# Antibody Fv designs against archaeal elongation factor 1-beta

The target is elongation factor 1-beta from Archaea.

Target sequence: MGITAVKMKLMPSSPEIDLDQIKEKSKELIEKNNGKNCNFEEEPIAFGLKAIIISFAWPEKQELEPLEKELKEIEDVSSVELIDIRRAFG

Starting Fv, with VH and VL each numbered sequentially: VH: EVQLVQSGAEVKKPGESLKISCKGSGYSFTKHPIGWVRQMPGEGLEWLGIIVPYNGETKYSPSFQGQVTISVDKSINTAYLHWSSLKASDTAMYFCARVVLPKTDTPHPVFKLDPWGQGTLVTVSS VL: EIQMTQSPSTLSASVGDRVTITCRASQSISNNLAWYQQKPGKAPKLLIYKASTLHSGVPSRFSASGSGTEFTLTISGLQPDDFATYYCQQSYNYQFAFGQGTKVEIK

Co-folded model of the target and the binder:
Amino acid sequence: MGITAVKMKLMPSSPEIDLDQIKEKSKELIEKNNGKNCNFEEEPIAFGLKAIIISFAWPEKQELEPLEKELKEIEDVSSVELIDIRRAFG
Amino acid sequence: EVQLVQSGAEVKKPGESLKISCKGSGYSFTKHPIGWVRQMPGEGLEWLGIIVPYNGETKYSPSFQGQVTISVDKSINTAYLHWSSLKASDTAMYFCARVVLPKTDTPHPVFKLDPWGQGTLVTVSS
Amino acid sequence: EIQMTQSPSTLSASVGDRVTITCRASQSISNNLAWYQQKPGKAPKLLIYKASTLHSGVPSRFSASGSGTEFTLTISGLQPDDFATYYCQQSYNYQFAFGQGTKVEIK
């Protein structure tokens, strides 16, 4: 089964939000849908906000839209952007 | 009810200092930046700059860098616009507005200004 | 720095008219555009954000569209309360700027 490498950018709704809680919820949602190898980075943006960059492996033929909708529903998340998607060979 | 209430009108002479205020109520003041907007008599809206009450960070429009100081006292939910030495060209209506990053179904963050304060008229004349 | 240009600068119309205001950006701002209404002596009020989303409590006769560099605000069935000045405002890449405004006057 092929693997897709995915990066998503999540914006919190305010600068005082605990990013670790968002990371934990995101990891749970990704893993629930057969995603694996979650890695997180923080990117300072503006106005005290830090974006969360999530990198993970996703089943190649599985749609991302359901995951995107679930991530957008996280209370402290204002937006979700798909910033990179790449297929692995094999 | 979310409100921003600004201090009253000011009549000043050139060279005087002035600090006008914008007090927020009905929401968590530290969750949202406050923006300042100038409107000169008979003219449009001009962005001055923004302050983040949570950490005090400011970002000014390049045209206004060094012209005014934006500050906040988060213990009383109040943002300020401060001139150390007023000029006649500072005569204008000044608005504060709450900067909101709403939840969105689009891939990019968007912003809105809601609500606005009622405005503070500053008149500087010799 | 992104320049925002509105057209027309002034618009004369009658109650019941359909009016359209255009806002153009000097580079793409995606959907990072809001529209505000201002009456003389009053603070601006939010009408539209995210290019086309109606703010809570705004009458359905207001609508907006566009993305990238060209945006429109439309008032279908102009009412007496709609005679005001309208501003677009971009917030792309965490920077803020207003268009110069469009005054809607009674014919």

All structures here are models, and every effect on binding is a prediction, not a measurement.

## VL Phe96 to Ala

The first design replaces VL Phe96, in CDR-L3, with Ala. In the starting Fv, which is the initial baseline, this ring rests against target Phe47.

The predicted outcome is a loss of binding to the target. The complex cannot be modeled reliably, so the new contacts are unknown. A methyl group probably leaves a gap where the ring helped bury Phe47. The baseline keeps Phe96.

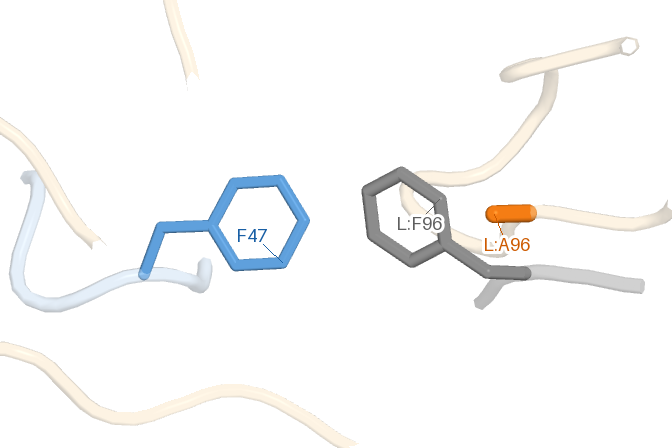
VL Phe96 to Ala beside target Phe47, with the old side chain in gray, the new one in orange and the target in blue. In every panel, a dashed line is a polar contact in that particular model; the text goes by what most predictions agree on, which may be fewer bonds.

## VH Lys103 to Leu

VH Lys103, in CDR-H3, becomes Leu. The lysine hydrogen-bonds to the backbone of target Lys72, Ile74 and Val77, where a helix gives way to a loop.

The Leu103 variant is predicted to engage the target less strongly than the baseline does. Its placement on the target is uncertain. An ammonium group suits a cluster of backbone carbonyls, and leucine can donate no side-chain hydrogen bonds, which likely accounts for the loss. Lys103 stays.

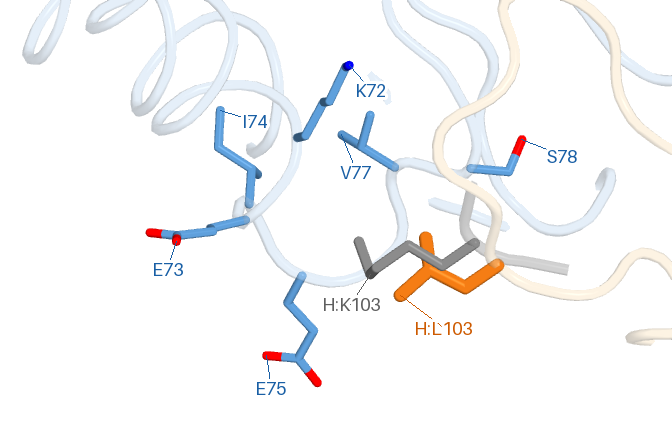
VH Lys103 to Leu, with the target stretch from Lys72 to Glu75, plus Val77 and Ser78.

## VH Leu101 to Ile

This replacement changes VH Leu101, a CDR-H3 residue that touches target Ser78, to Ile.

The modeled interaction with the target is essentially unaffected. Ile101 lies against target Ser13 and Leu49 instead, and the backbone of VH Asp105 loses its hydrogen bond to target Lys72. The isomers are similarly hydrophobic, and the gains and losses may cancel. The baseline is unchanged.

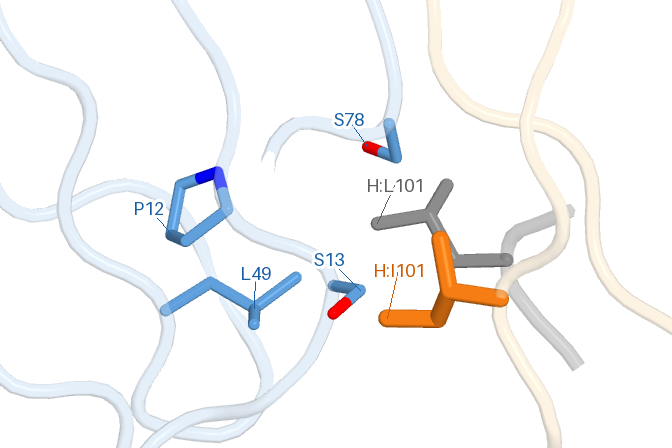
VH Leu101 to Ile among target Pro12, Ser13, Leu49 and Ser78.

## VH Leu101 to Lys

The same VH Leu101, still against target Ser78, now becomes Lys.

The computed outcome is a large loss of binding. No dependable bound arrangement emerges. Since the site accepts both Leu and Ile, a reasonable inference is that it needs a nonpolar side chain and that burying a charge near target Leu49 is costly. The lysine is discarded.

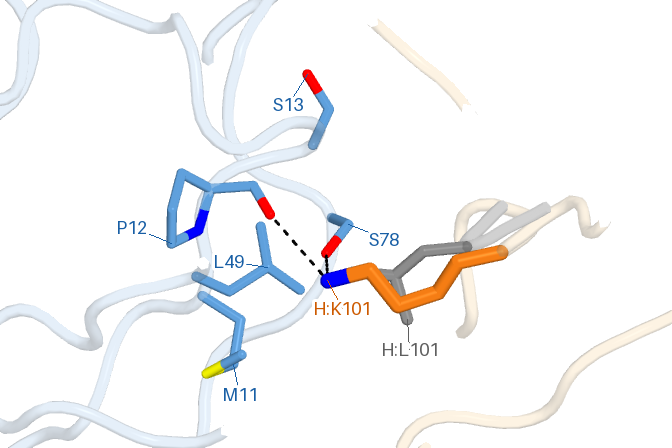
VH Leu101 to Lys among target Met11, Pro12, Ser13, Leu49 and Ser78.

## VH Thr104 to Glu

VH Thr104, in CDR-H3, is replaced by Glu. The threonine forms a backbone-to-backbone hydrogen bond with target Ser78 and touches Ser79, both in a strand.

The Glu104 variant is expected to bind less strongly than the baseline. The bond to Ser78 survives, while the Ser79 contact and the bond from VH Asp105 to target Lys72 disappear. That latter bond also goes missing with Ile101 at no clear cost, so the likelier problem is a long, acidic side chain beside a strand that already carries target Glu81. Thr104 is retained.

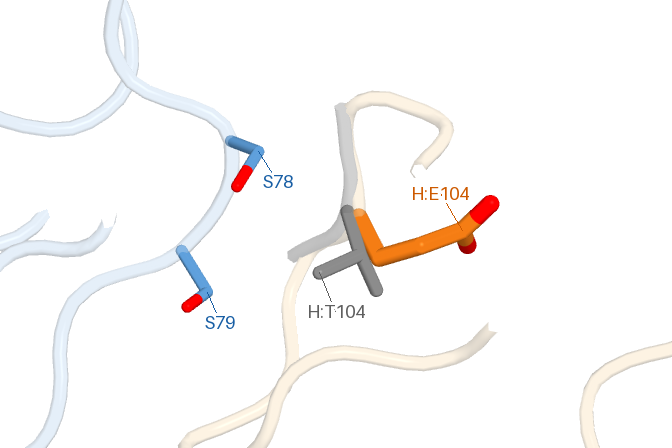
VH Thr104 to Glu beside target Ser78 and Ser79.

## VH Lys31 to Arg

In CDR-H1, VH Lys31 becomes Arg. The lysine lies against Ser14 and Glu16 in a target loop.

The predicted interaction benefits. Arg31 forms a salt bridge with target Asp76 and a hydrogen bond with Ser13, and it stays against Ser14, now hydrogen-bonding to it through its own backbone. VH Glu57 and Lys59 also gain contact with target Phe47. Because the charge is unchanged, the advantage probably comes from the reach and hydrogen-bonding capacity of the guanidinium group, which links separate target loops. This design becomes the baseline.

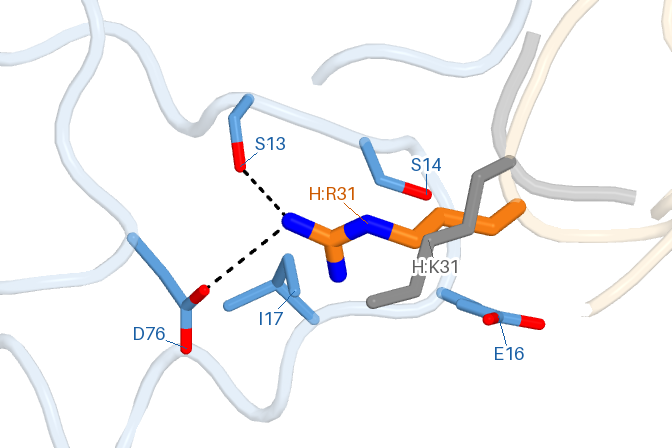
VH Lys31 to Arg with target Ser13, Ser14, Glu16, Ile17 and Asp76.

## VH Thr30 to Asn

The neighboring VH Thr30, which hydrogen-bonds to target Glu16, is changed to Asn.

The modeled outcome is weaker binding. Asn30 only grazes target Pro15 and Glu16. VH Arg31 also loses its bond to target Ser13, and VH Glu57 and Lys59 lose contact with target Phe47. The amide apparently cannot put a donor where the threonine hydroxyl sits, and the disturbance may spread from there. The baseline keeps Thr30.

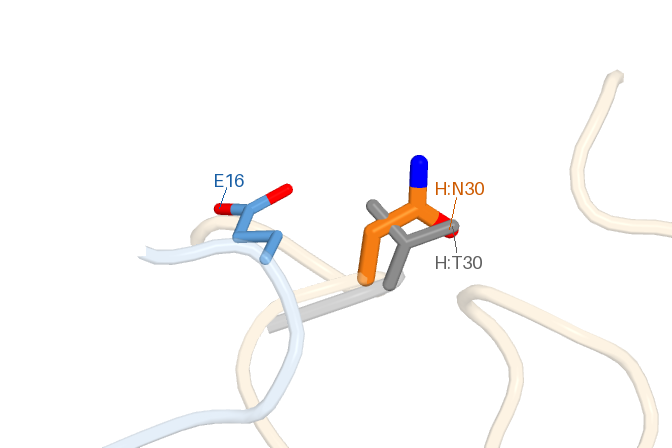
VH Thr30 to Asn beside target Glu16.

## VH Asn55 to Tyr

VH Asn55, in CDR-H2, becomes Tyr. The asparagine makes only marginal contact with target Gly48.

The Tyr55 variant is predicted to engage the target far less strongly than the baseline does. The ring settles against target Pro15 and Gly48, while VH Glu57 loses contact with target Phe47. These contacts do not explain so large a loss. Asparagine often supports tight turns, so a bulky substitute may strain CDR-H2. Asn55 remains.

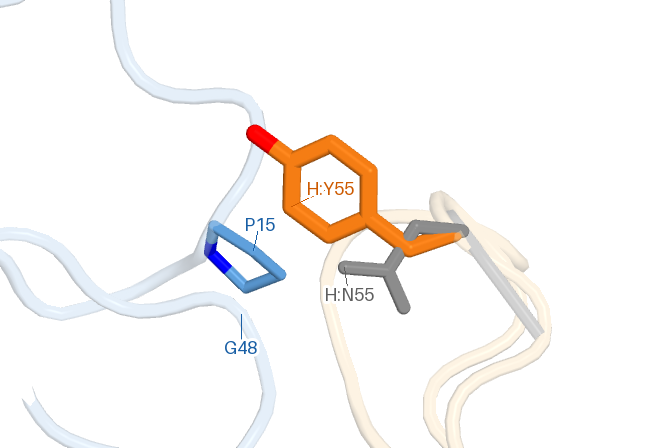
VH Asn55 to Tyr near target Pro15 and Gly48.

## VH Ser28 to Asn

This design replaces VH Ser28, in CDR-H1, with Asn. In the baseline, the serine hydrogen-bonds to target Glu16.

The computed interaction suffers. Asn28 still bonds to Glu16, but the backbone of VH Arg31 loses its bond to target Ser14. Accommodating the larger side chain may shift the loop, so that preserving one bond costs a neighboring one. Ser28 is kept.

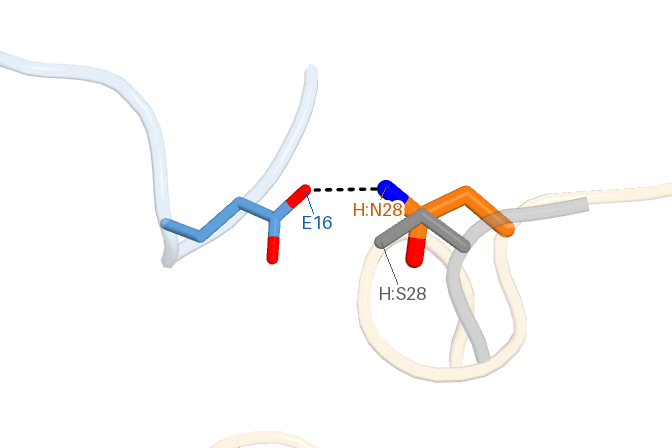
VH Ser28 to Asn beside target Glu16.

## VH Pro33 to Tyr

VH Pro33, a CDR-H1 residue with no persistent target contact, is replaced by Tyr.

The predicted outcome is a gain in binding. Tyr33 fits against target Pro15 and Phe47, although VH Glu57 gives up its Phe47 contact. Aromatic rings pair well with both proline and phenylalanine, and this one probably fills unused space between them. The design, carrying Arg31 and Tyr33, becomes the baseline.

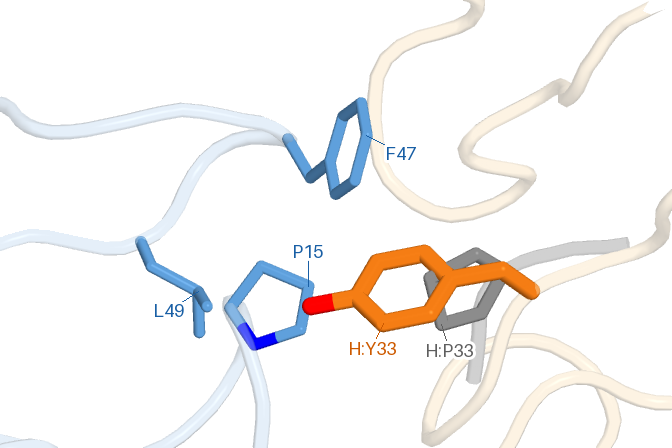
VH Pro33 to Tyr among target Pro15, Phe47 and Leu49.

## VH Thr104 to Ser

VH Thr104 becomes Ser. The threonine is still paired with the backbone of target Ser78 and in contact with Ser79.

The Ser104 variant is expected to bind about as strongly as the baseline. It keeps the backbone bond and drops the Ser79 contact, which therefore seems dispensable. Taken with the Glu result, this suggests that the position works through its main chain and prefers a small, neutral side chain. The baseline retains Thr104.

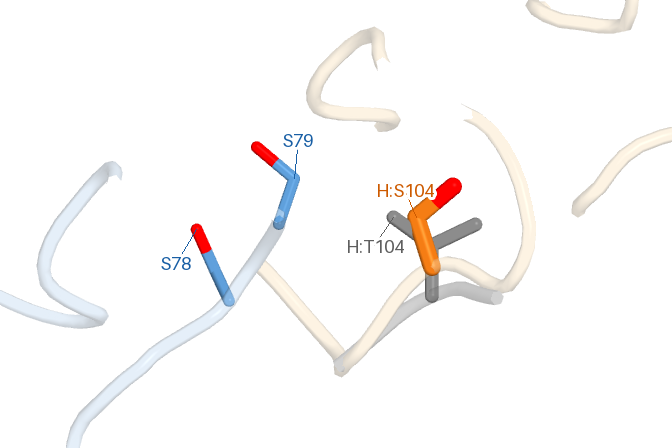
VH Thr104 to Ser beside target Ser78 and Ser79.

## VH Leu101 to Ile, with Arg31 and Tyr33

VH Leu101 is again replaced by Ile. In the current baseline, the leucine touches target Ser13 as well as Ser78.

The modeled interaction benefits. Ile101 meets target Ser13 and Leu49, as it did earlier, but this time VH Tyr33 gains a hydrogen bond to the backbone of target Phe47, and the backbone of VH Pro107 gains one to target Ser79. The branched side chain may let both loops settle more favorably once Arg31 and Tyr33 are present, though their separate roles in this are untested. A neutral replacement can thus be worth retesting after its surroundings change. Ile101 joins the baseline.

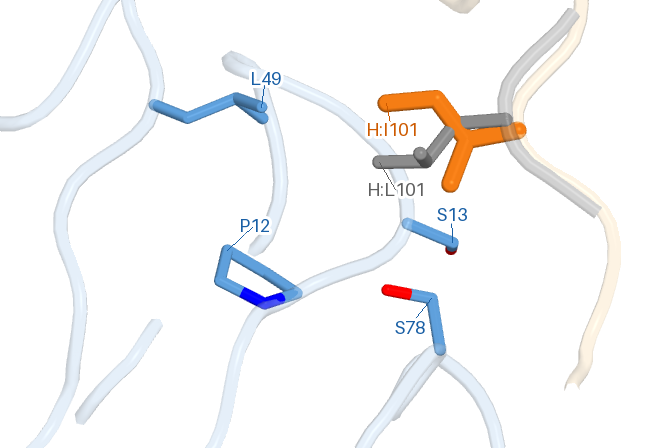
VH Leu101 to Ile in the Arg31 and Tyr33 background, with target Pro12, Ser13, Leu49 and Ser78.

## VH Tyr54 to Thr

In CDR-H2, VH Tyr54 becomes Thr. The tyrosine covers target Pro15 and Glu16.

The computed outcome is a loss of binding. Thr54 reaches Glu16 but no longer Pro15. It probably offers too little nonpolar surface to cover the proline ring. Tyr54 stays.

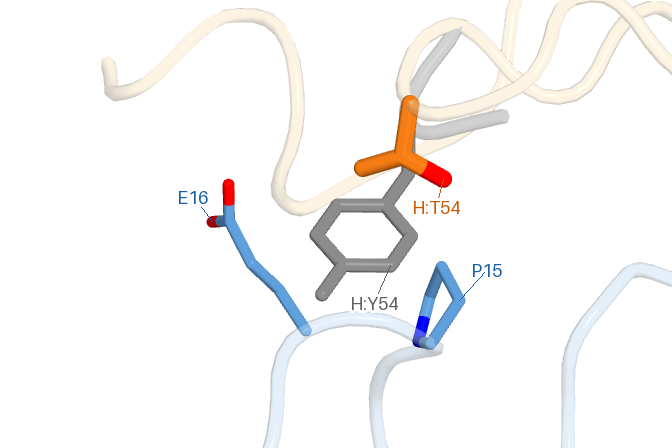
VH Tyr54 to Thr beside target Pro15 and Glu16.

## VL Tyr94 to Ile

VL Tyr94, in CDR-L3, is changed to Ile. In the baseline, its ring spans target Ile45, Ala46 and Phe47.

The Ile94 variant is predicted to engage the target less strongly than the baseline does. It touches only Phe47. The backbone of VH Arg31 gains a bond to target Glu16, but VH Thr104, Asp105 and Phe111 lose their respective contacts with target Ser79, Lys72 and Phe47. The broad ring likely covers this strand and helps position CDR-H3 in a way that a shorter hydrophobic group cannot. The baseline keeps Tyr94.

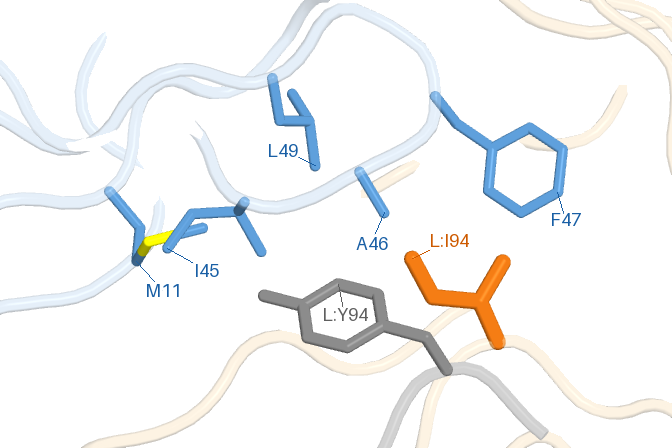
VL Tyr94 to Ile with target Met11, Ile45, Ala46, Phe47 and Leu49.

## VH Tyr54 to Ile

VH Tyr54, lying over target Pro15 and Glu16, is replaced by Ile.

The predicted interaction is largely unaffected. Ile54 preserves contact with both residues. Alongside the Thr result, this suggests that nonpolar coverage of Pro15 matters more here than an aromatic ring. With no clear gain, Tyr54 is retained.

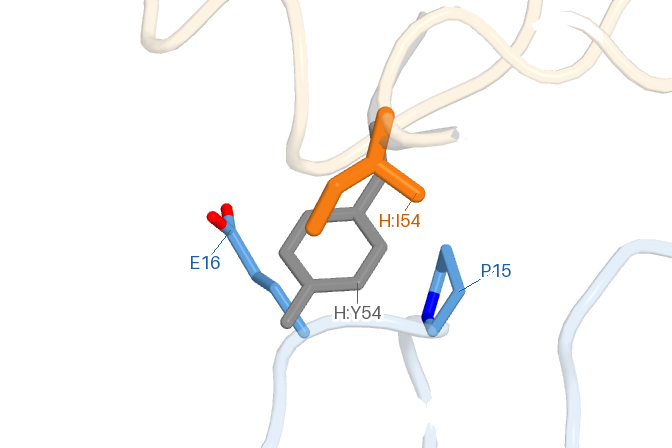
VH Tyr54 to Ile beside target Pro15 and Glu16.

## The final design and what the target wants

The best design carries VH Lys31 to Arg, Pro33 to Tyr and Leu101 to Ile, with VL unchanged. It is predicted to bind far better than the starting Fv, and its interface is modeled with confidence.

Final Fv: VH: EVQLVQSGAEVKKPGESLKISCKGSGYSFTRHYIGWVRQMPGEGLEWLGIIVPYNGETKYSPSFQGQVTISVDKSINTAYLHWSSLKASDTAMYFCARVVIPKTDTPHPVFKLDPWGQGTLVTVSS VL: EIQMTQSPSTLSASVGDRVTITCRASQSISNNLAWYQQKPGKAPKLLIYKASTLHSGVPSRFSASGSGTEFTLTISGLQPDDFATYYCQQSYNYQFAFGQGTKVEIK

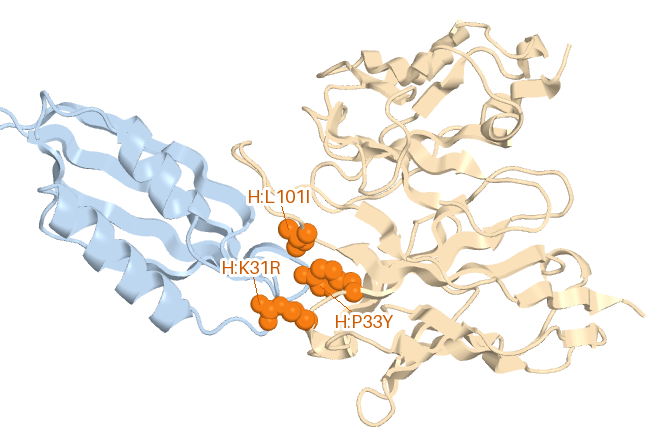
The final complex, with the target in pale blue, the Fv in pale orange and the side chains that differ from the start as orange spheres.

The predictions favor a hydrophobic enclosure around target Phe47, with aromatic rings at VH 33, VL 94 and VL 96. VH Ile50, Val52, Lys59 and Phe111 also line it, but are untested. Target Pro15 is best covered by VH Tyr33 together with Tyr or Ile at VH 54, and the site near target Ser13 and Leu49 suits a nonpolar residue at VH 101, preferably Ile in the final background.

The favored polar contacts are specific: VH Arg31 for target Asp76, VH Thr30 and Ser28 near target Glu16, and VH Lys103 for the backbone of target Lys72, Ile74 and Val77. Thr or Ser at VH 104 suits the backbone pairing with target Ser78.

The models argue against Lys at VH 101 and Tyr at VH 55 most strongly. They also disfavor Glu at VH 104, Leu at VH 103, Asn at VH 28 or 30, Thr at VH 54, and smaller side chains in place of the VL rings around target Phe47.